Scientist: We have a target, 4-carboxymuconolactone decarboxylase from Hyphomicrobiales (possibly one domain of it), and a three-helix minibinder.
Target: MRRLIGENNYRERSEHVRSFGAELQEVAEQFVFEEVWMREGLDWRSRSLLCLGALTARGMWRPLRLHLHGAFNNGLTETEIREAIIHLAVYCGFPNASEANHVVEQVLAERRRPEPDAKE
Starting binder: SPVVEALVFVRFNGGDMSREELEELLAEVGERMERLEEEIKDIRKRLERSKDEKERERLEKELKEVQLEWYKLMSLYQAIEEVLQ

Computed backbone of the complex, before any changes:
């Protein structure tokens, strides 16, 4: 059912396996997820806030949307997110903070619509 | 990790995938992310009610593992969206 790319890739992925660049990228991605995020010196709520700040400063709105879902999954509250946006207005400027707030409202709406009402 | 390998595959070969293939993969990745979000919620509720130190340690480890898998899927989701643009 969800066997789109995984199994076919592992035995039939000669194209991307033949690339040293792909192999190096896989090592780099494993490092990010399994070494950096798993480090104990900073909790995941704080790591999420850093991501929100960096993405807002760079104007990366599509990744920001995804990372906001992650922030809520990590236990950040709507109040904490709003305070973070206010704080970012000081350092990222009001246009970027205003756009980030728009993305926050979008994410809140997405999380308030449980599947029973629209259902596909 | 199968998800990381898929992420790398999309980053290096996504331009050669059809729009229909990418949209189908995006939907499957999104659906799995939603299931992991439900697991995260469930684990957090169990943590709120648990007083047993050993159970809490097990649940916190499980929570981080599920959250980490969610982040891997999020990166794959983002990579697919970038190709679809």
């Amino acid at each position: 059912m969800r066997r789109l790319i995984g199994e076919n890739n592992y035995r039939e992925r000669s194209e991307h396996v033949r690339s040293f660049g792909a192999e190096l990228q896989e090592v780099a991605e494993q490092f990010v997820f399994e070494e950096v995020w798993m480090r104990e010196g900073l909790d995941w709520r704080s790591r999420s806030l850093l991501c929100l700040g960096a993405l807002t400063a760079r104007g990366m709105w599509r990744p920001l949307r995804l990372h906001l879902h992650g922030a809520f999954n990590n236990g950040l509250t709507e109040t904490e997110i709003r305070e973070a946006i206010i704080h970012l207005a000081v350092y990222c400027g009001f246009p970027n903070a205003s756009e980030a707030n728009h993305v926050v409202e979008q994410v809140l709406a997405e999380r308030r619509r449980p599947e029973p009402d629209a259902k596909e | 990790s199968p998800v990381v390998e898929a992420l790398v595959f999309v980053r290096f070969n996504g331009g050669d995938m059809s729009r229909e293939e990418l949209e189908e993969l995006l939907a499957e990745v999104g659906e799995r992310m939603e299931r992991l979000e439900e697991e995260i919620k469930d684990i957090r509720k169990r943590l709120e009610r648990s007083k047993d130190e050993k159970e809490r340690e097990r649940l916190e480890k499980e929570l981080k593992e599920v959250q980490l898998e969610w982040y891997k899927l999020m990166s794959l989701y983002q990579a697919i969206e970038e190709v679809l643009q």
Where on the target does the binder sit?

Colleague: On a mostly helical surface. The target offers a greasy, largely aromatic patch (F33, W37, M38, W44), acidic E26 and E34, polar N73 and N74, and a loop with L4 and I5. The binder's helix 1 lies near E26 and I5, helix 2 near L4 and N73, and helix 3 along W44, F33 and L66. No measured affinities support any verdict here: structures and outcomes alike are computed.

Scientist: Statement: L to F at position 25, R to H at position 44, Q to L at position 67 and W to H at position 70 of the binder would together impair recognition of the target. True?

Colleague: True, recognition is predicted to be greatly impaired, so the starting design stays the current lead. There, helix 2's L25 touches L4 and I5, and R44 hydrogen-bonds to the backbone of N73 and N74. On helix 3, Q67 bonds to N73 and N74 beside W44, and W70 lies against H69 and G70. The mutant's placement is too uncertain to read new contacts. Losing R44's long, charged side chain may matter, but four replacements came together.

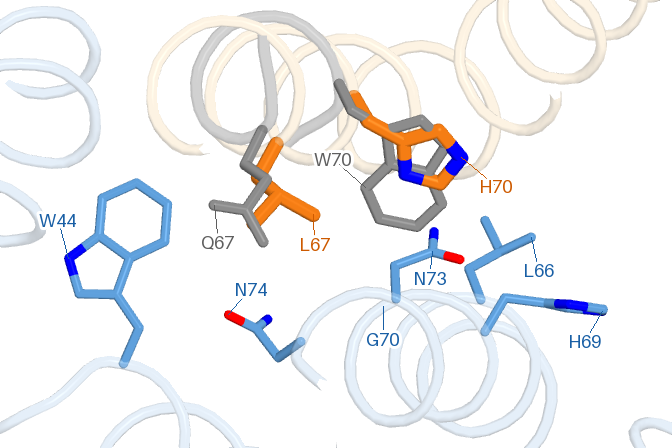
Q to L at position 67 and W to H at position 70, near the target's W44, L66, H69, G70, N73 and N74, with old side chains gray, new ones orange and target residues blue. These views use one predicted model apiece and draw its polar contacts as dashes; only those that persist from model to model count as bonds in the text.

Scientist: We would like to know, if possible, whether the variant with E to D at position 24, R to H at position 44, Q to E at position 67 and Q to M at position 85 should be considered a downgrade from the current lead.

Colleague: Yes, a large downgrade by prediction, and the current lead stays. E24 on helix 2 has no lasting target contact, and Q85 in the tail only grazes R62. R44 and Q67 are the ones holding N73 and N74. Again the model finds no trustworthy placement. The shorter H44 is a suspect, not a proven cause.

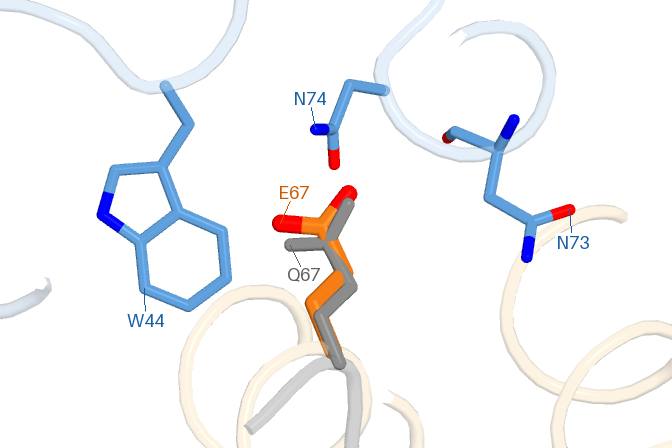
Q to E at position 67, near the target's W44, N73 and N74.

Scientist: Tell me plainly whether Q to D at position 67, alone, helps or harms the binder's binding.

Colleague: Neither, really: predicted binding is about the same, and the current lead stays. D67 still rests against W44 but gives up Q67's hydrogen bonds to N74 and the backbone of N73. Since nothing else is replaced, those bonds look dispensable here. The binder's E38 also comes near the target's E115, a pairing of like charges.

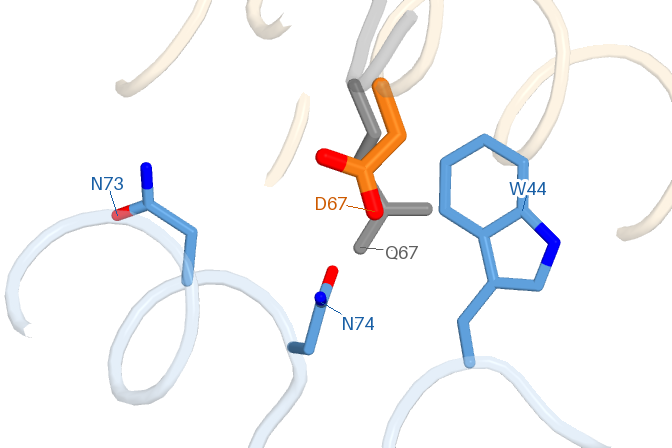
Q to D at position 67, near the target's W44, N73 and N74.

Scientist: Real talk, is R to Y at position 11 bad news for binding?

Colleague: Yes, predicted binding suffers, and the current lead stays. On helix 1, R11 forms a salt bridge with the target's E29; Y11 finds no steady partner. The likely reason is that tyrosine brings no positive charge to E29. Nearby, V8 loses A22 and E26, and F12 loses G21, while L68 gains a contact with E34.

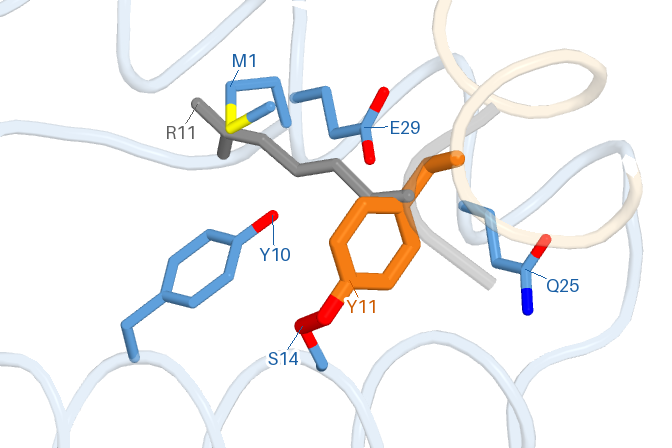
R to Y at position 11, near the target's M1, Y10, S14, Q25 and E29.

Scientist: Do V to Y at position 10, K to M at position 64 and K to W at position 72 give this binder better affinity for the target than the current lead has?

Colleague: No, much poorer affinity is predicted, and the current lead stays. On helix 3, K72 sits beside F33 and forms a salt bridge with E34, and K64 brushes W44. V10 on helix 1 has no steady contact. The mutant's placement can't be trusted, so the new contacts are unknown. W72 has no charge to answer E34, which may be part of the trouble.

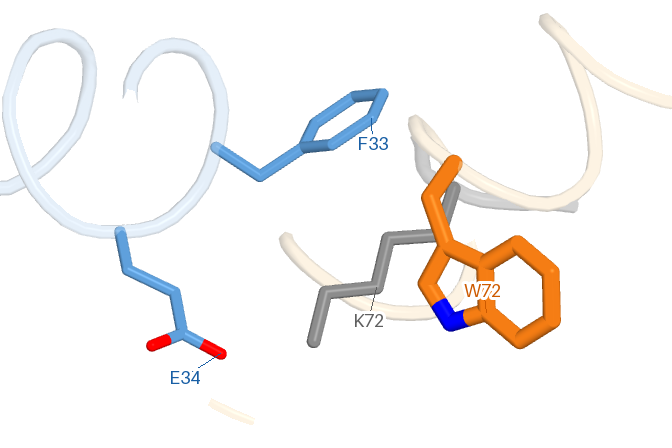
K to W at position 72, laid onto the earlier design's pose, near the target's F33 and E34.

Scientist: Statement: V to E at position 10, R to E at position 35 and M to I at position 74 would impair recognition of the target. True?

Colleague: True, recognition is predicted to be impaired, and the current lead stays. The contacts don't explain it well. On helix 3, I74 touches L66 and H67 just as M74 does, while positions 10 and 35 lack steady contacts before and after. The binder does settle differently: L7 trades E29 for F20 and E23, V3 gains F31, V8 loses A22, and E5 moves away from E26.

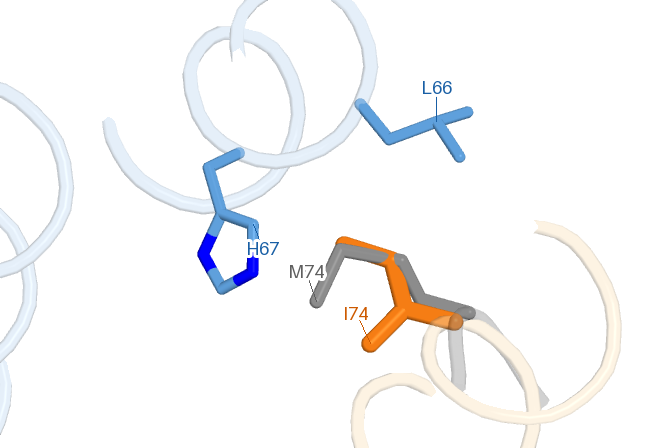
M to I at position 74, with the old binder laid onto the new pose, near the target's L66 and H67.

Scientist: We would like to know, if possible, whether the variant with P to E at position 2, V to N at position 4, F to E at position 12 and S to W at position 75 should be considered a downgrade from the current lead.

Colleague: No, a clear upgrade by prediction, and this mutant becomes the current lead. On helix 3, W75 rests against F33 and W37, where S75 only grazes F33. On helix 1, E2 gains L4, N4 keeps Q30 but loses E26, E29 and F33, and E12 merely brushes R18 and A22, where F12 covers G21, A22 and Q25. Large, aromatic W75 plausibly suits that patch, though no mutant isolates it. K64 also gains W44.

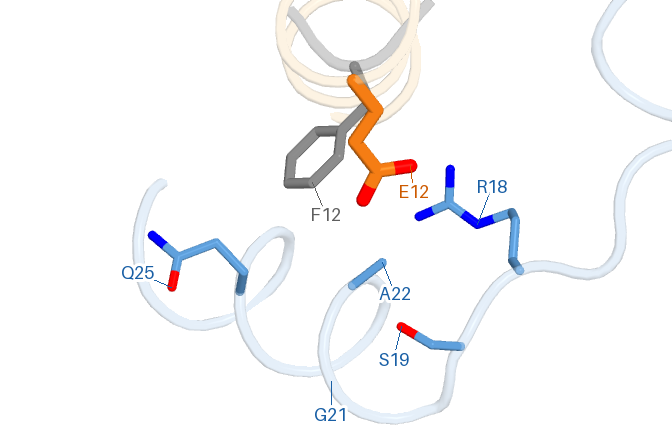
F to E at position 12, near the target's R18, S19, G21, A22 and Q25.

Scientist: Tell me plainly whether E to K at position 5, R to F at position 32, L to Q at position 76 and E to Q at position 81 help or harm the binder's binding.

Colleague: They harm it, by prediction, and the current lead stays. On helix 3, E81 forms a salt bridge with R65; Q81 only skims R62, R65 and L66. E5 loses M1, while R32 and L76 lose L4. Neutral glutamine can't replace E81's charge, a possible reason, but the whole binder also moves and the four effects can't be separated.

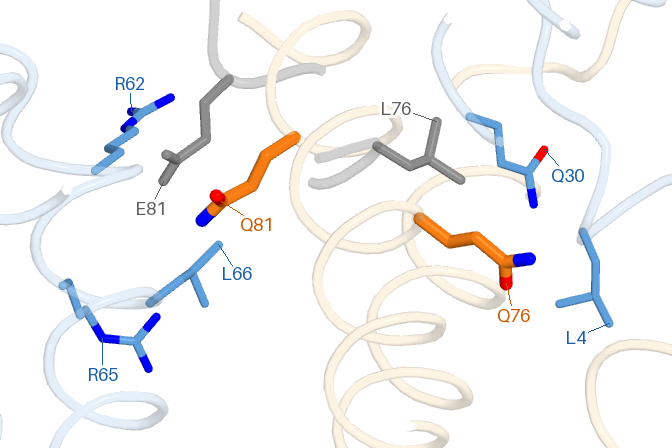
E to Q at position 81 and L to Q at position 76, near the target's L4, Q30, R62, R65 and L66.

Scientist: Real talk, is E to T at position 37 bad news for binding?

Colleague: No, good news: predicted binding rises, and this mutant becomes the current lead. On helix 2, E37 forms a salt bridge with R111, while T37 hydrogen-bonds to N73 instead. Losing a salt bridge might suggest the opposite result; perhaps a small polar side chain simply suits N73 better. K41 now lies near R111, like charge to like charge, and E38 moves clear of E115.

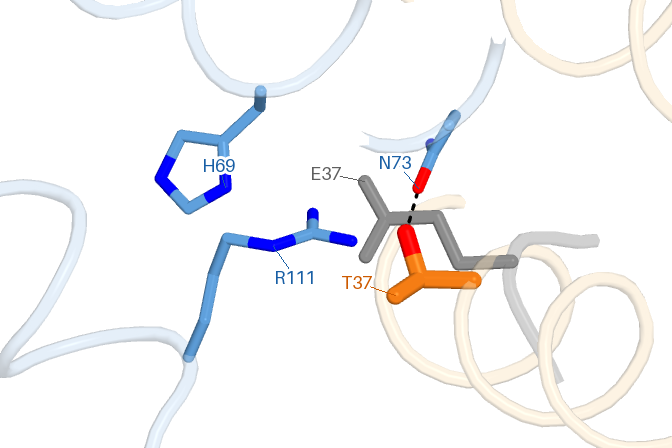
E to T at position 37, near the target's H69, N73 and R111.

Scientist: Do E to L at position 2, E to A at position 5, E to D at position 21 and E to R at position 38 give this binder better affinity for the target than the current lead has?

Colleague: No, poorer affinity is predicted, and the current lead stays. On helix 1, E2 hydrogen-bonds to M1's backbone; L2 keeps only greasy contact with M1, having no polar group to offer. E5 loses a light touch on M1, and helix 2's D21 no longer reaches N9 and R13. R38 gains a salt bridge with E115, yet that doesn't rescue the combination.

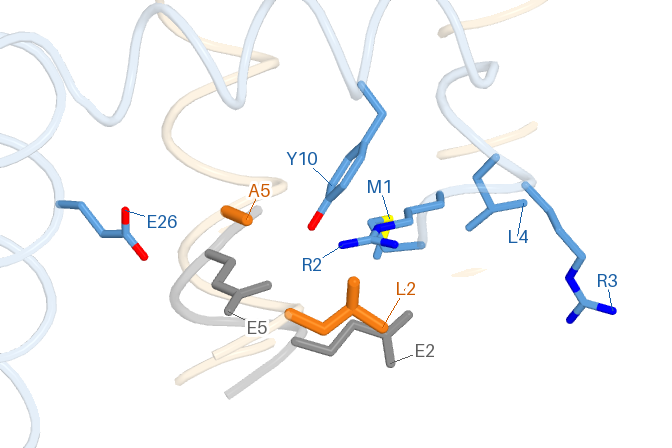
E to L at position 2 and E to A at position 5, near the target's M1, R2, R3, L4, Y10 and E26.

Scientist: Statement: R to N at position 44, L to H at position 68, Y to I at position 71 and M to L at position 74 would impair recognition of the target. True?

Colleague: True, and the predicted loss is large; the current lead stays. On helix 3, I71 keeps W37 and W44 but loses Y71's hydrogen bonds to S48 and N74, since isoleucine has no hydroxyl. H68 loses W44 while keeping E34 and M38, and L74 holds L66 and H67 as before. On helix 2, N44 loses N73 and N74 altogether. The lost polar contacts probably contribute, in unknown shares.

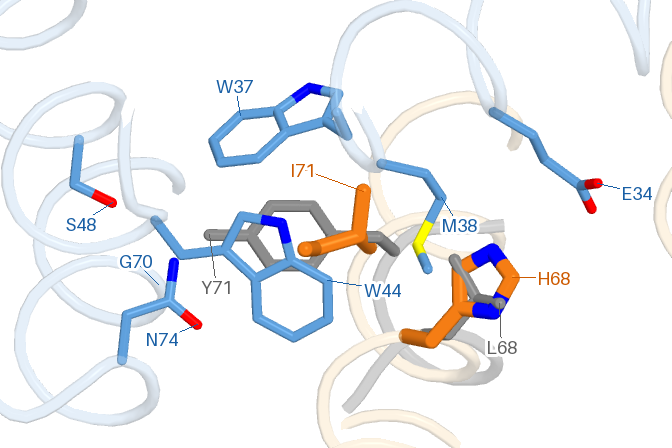
Y to I at position 71 and L to H at position 68, near the target's E34, W37, M38, W44, S48, G70 and N74.

Scientist: We would like to know, if possible, whether the variant with V to I at position 8, R to E at position 44 and K to E at position 72 should be considered a downgrade from the current lead.

Colleague: Yes, a predicted downgrade, and the current lead stays. E72 loses K72's salt bridge with E34, and E44 only grazes N73, where R44 bonds to the backbone of both N73 and N74. Helix 1's I8 keeps E26 and adds A22. Placing negative E72 near negative E34 is a likely fault, though not an isolated one.

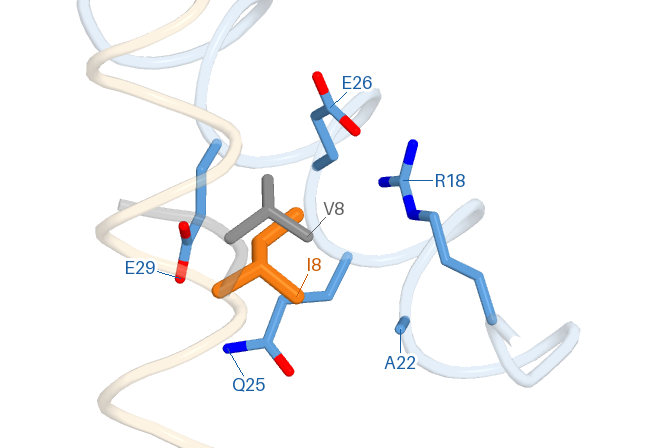
V to I at position 8, near the target's R18, A22, Q25, E26 and E29.

Scientist: Tell me plainly whether K to R at position 41 helps or harms the binder's binding.

Colleague: Neither, really: about equal binding is predicted, and the current lead stays. On helix 2, K41 and R41 both lie near the target's R111 and carry the same positive charge, which probably explains the small difference.

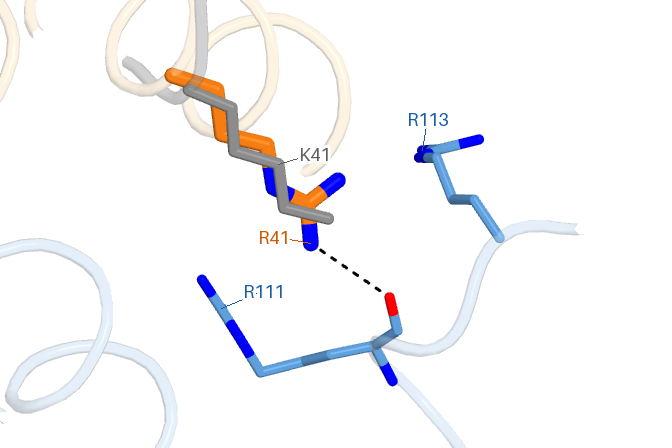
K to R at position 41, near the target's R111 and R113.

Scientist: Real talk, are R to L at position 11, S to N at position 18, R to Y at position 32 and K to L at position 64 bad news for binding?

Colleague: Yes, predicted binding suffers badly, and the current lead stays. L64 actually adds M38 to K64's contact with W44. But L11 loses light touches on E29 and F33, Y32 loses a light one on L4, and position 18, in a loop, has no steady contact either way. The binder also moves, and K72 loses its salt bridge with E34, which may explain part of the drop.

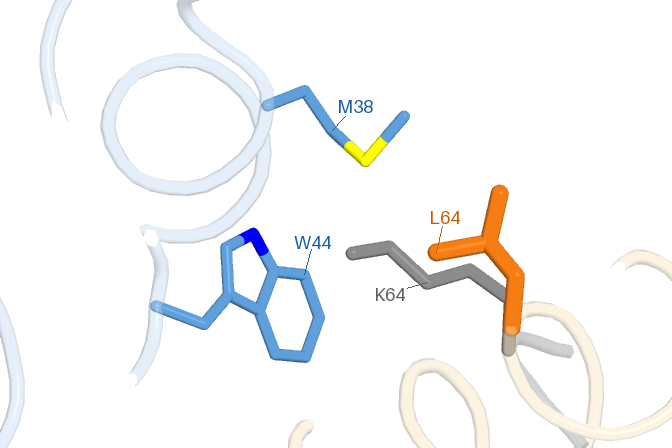
K to L at position 64, near the target's M38 and W44.

Scientist: Do R to L at position 11, R to Y at position 32 and Y to L at position 71 give this binder better affinity for the target than the current lead has?

Colleague: No, far poorer affinity is predicted, and the current lead stays. L71 still rests against W37 and W44 but, lacking a hydroxyl, loses the hydrogen bonds to S48 and N74. That is a plausible cause, and I71 shows the same loss. L11 swaps its light touches on E29 and F33 for Q25, and Y32 loses L4.

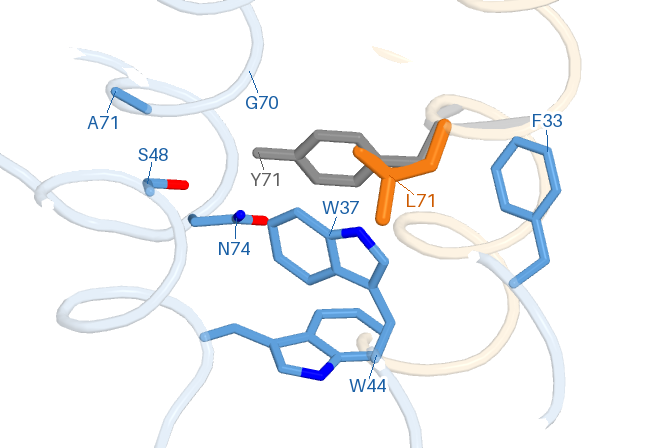
Y to L at position 71, near the target's F33, W37, W44, S48, G70, A71 and N74.

Scientist: Statement: F to Y at position 9, Q to G at position 67 and L to I at position 68 would impair recognition of the target. True?

Colleague: Not true; recognition is predicted to improve clearly, and this mutant becomes the current lead. On helix 1, Y9 keeps I5 and R13, gives up M1 and Y10, and gains a hydrogen bond to N9's backbone. G67 only grazes W44 and loses the bonds to N73 and N74, while I68 keeps E34, M38 and W44. Y9's added polar group may help, but the three replacements aren't separated.

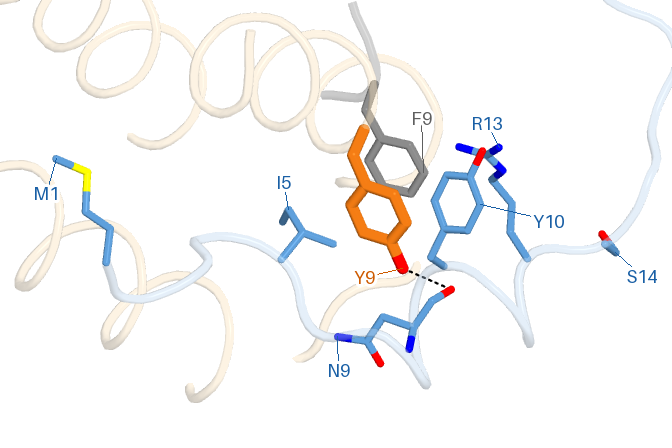
F to Y at position 9, near the target's M1, I5, N9, Y10, R13 and S14.

Scientist: We would like to know, if possible, whether the variant with V to I at position 3, E to F at position 12, E to K at position 38 and K to L at position 64 should be considered a downgrade from the current lead.

Colleague: Yes, a severe downgrade by prediction, and the current lead stays. The contacts don't account for it: F12 leaves E12's spot near like-charged E26 for V17 and G21, K38 gains a salt bridge with E115, and L64 keeps W44. Against that, I3 loses a light touch on L4, I68 loses E34, and the binder moves as a whole.

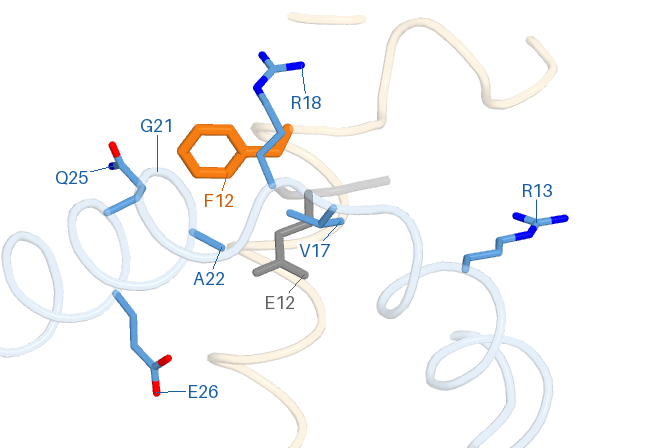
E to F at position 12, near the target's R13, V17, R18, G21, A22, Q25 and E26.

Scientist: So which design finishes best?

Colleague: The mutant carrying Y9, G67 and I68, built on the earlier gains E2, N4, E12, W75 and T37. It is predicted to bind far better than the start.
Final binder: SEVNEALVYVRENGGDMSREELEELLAEVGERMERLTEEIKDIRKRLERSKDEKERERLEKELKEVGIEWYKLMWLYQAIEEVLQ

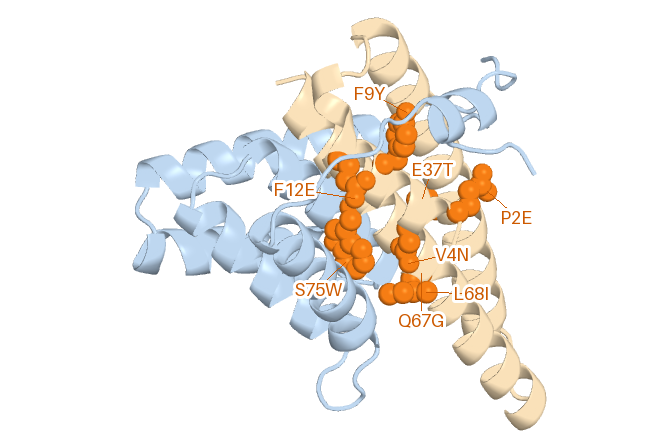
The whole final complex, with the target pale blue, the binder pale orange and the side chains that differ from the start as orange spheres.

Scientist: What does this target want from a binder?

Colleague: On helix 3, the predictions favor large aromatics at 71 and 75 against F33, W37 and W44. Tyrosine at 71 looks worth keeping, as both greasy swaps there sit in much weaker mutants. Position 68 takes leucine or isoleucine, and 72 favors a positive charge facing E34. Lysine at 64 is the cautious choice: methionine and leucine appear only in losing combinations.

On helix 2, T37 has the clearest support, because it is tested alone. R44 should probably stay, since H, N and E all come with losses, though never alone. Position 41 accepts K or R.

On helix 1, keep R11, whose replacement by tyrosine alone costs binding, and favor Y9 more tentatively. Position 67 is forgiving: aspartate alone is neutral, and glycine sits in a gain.

Avoid negative charge near E34, and don't chase E115: both salt bridges gained there come in weaker mutants. A longer list of contacts doesn't guarantee a better prediction.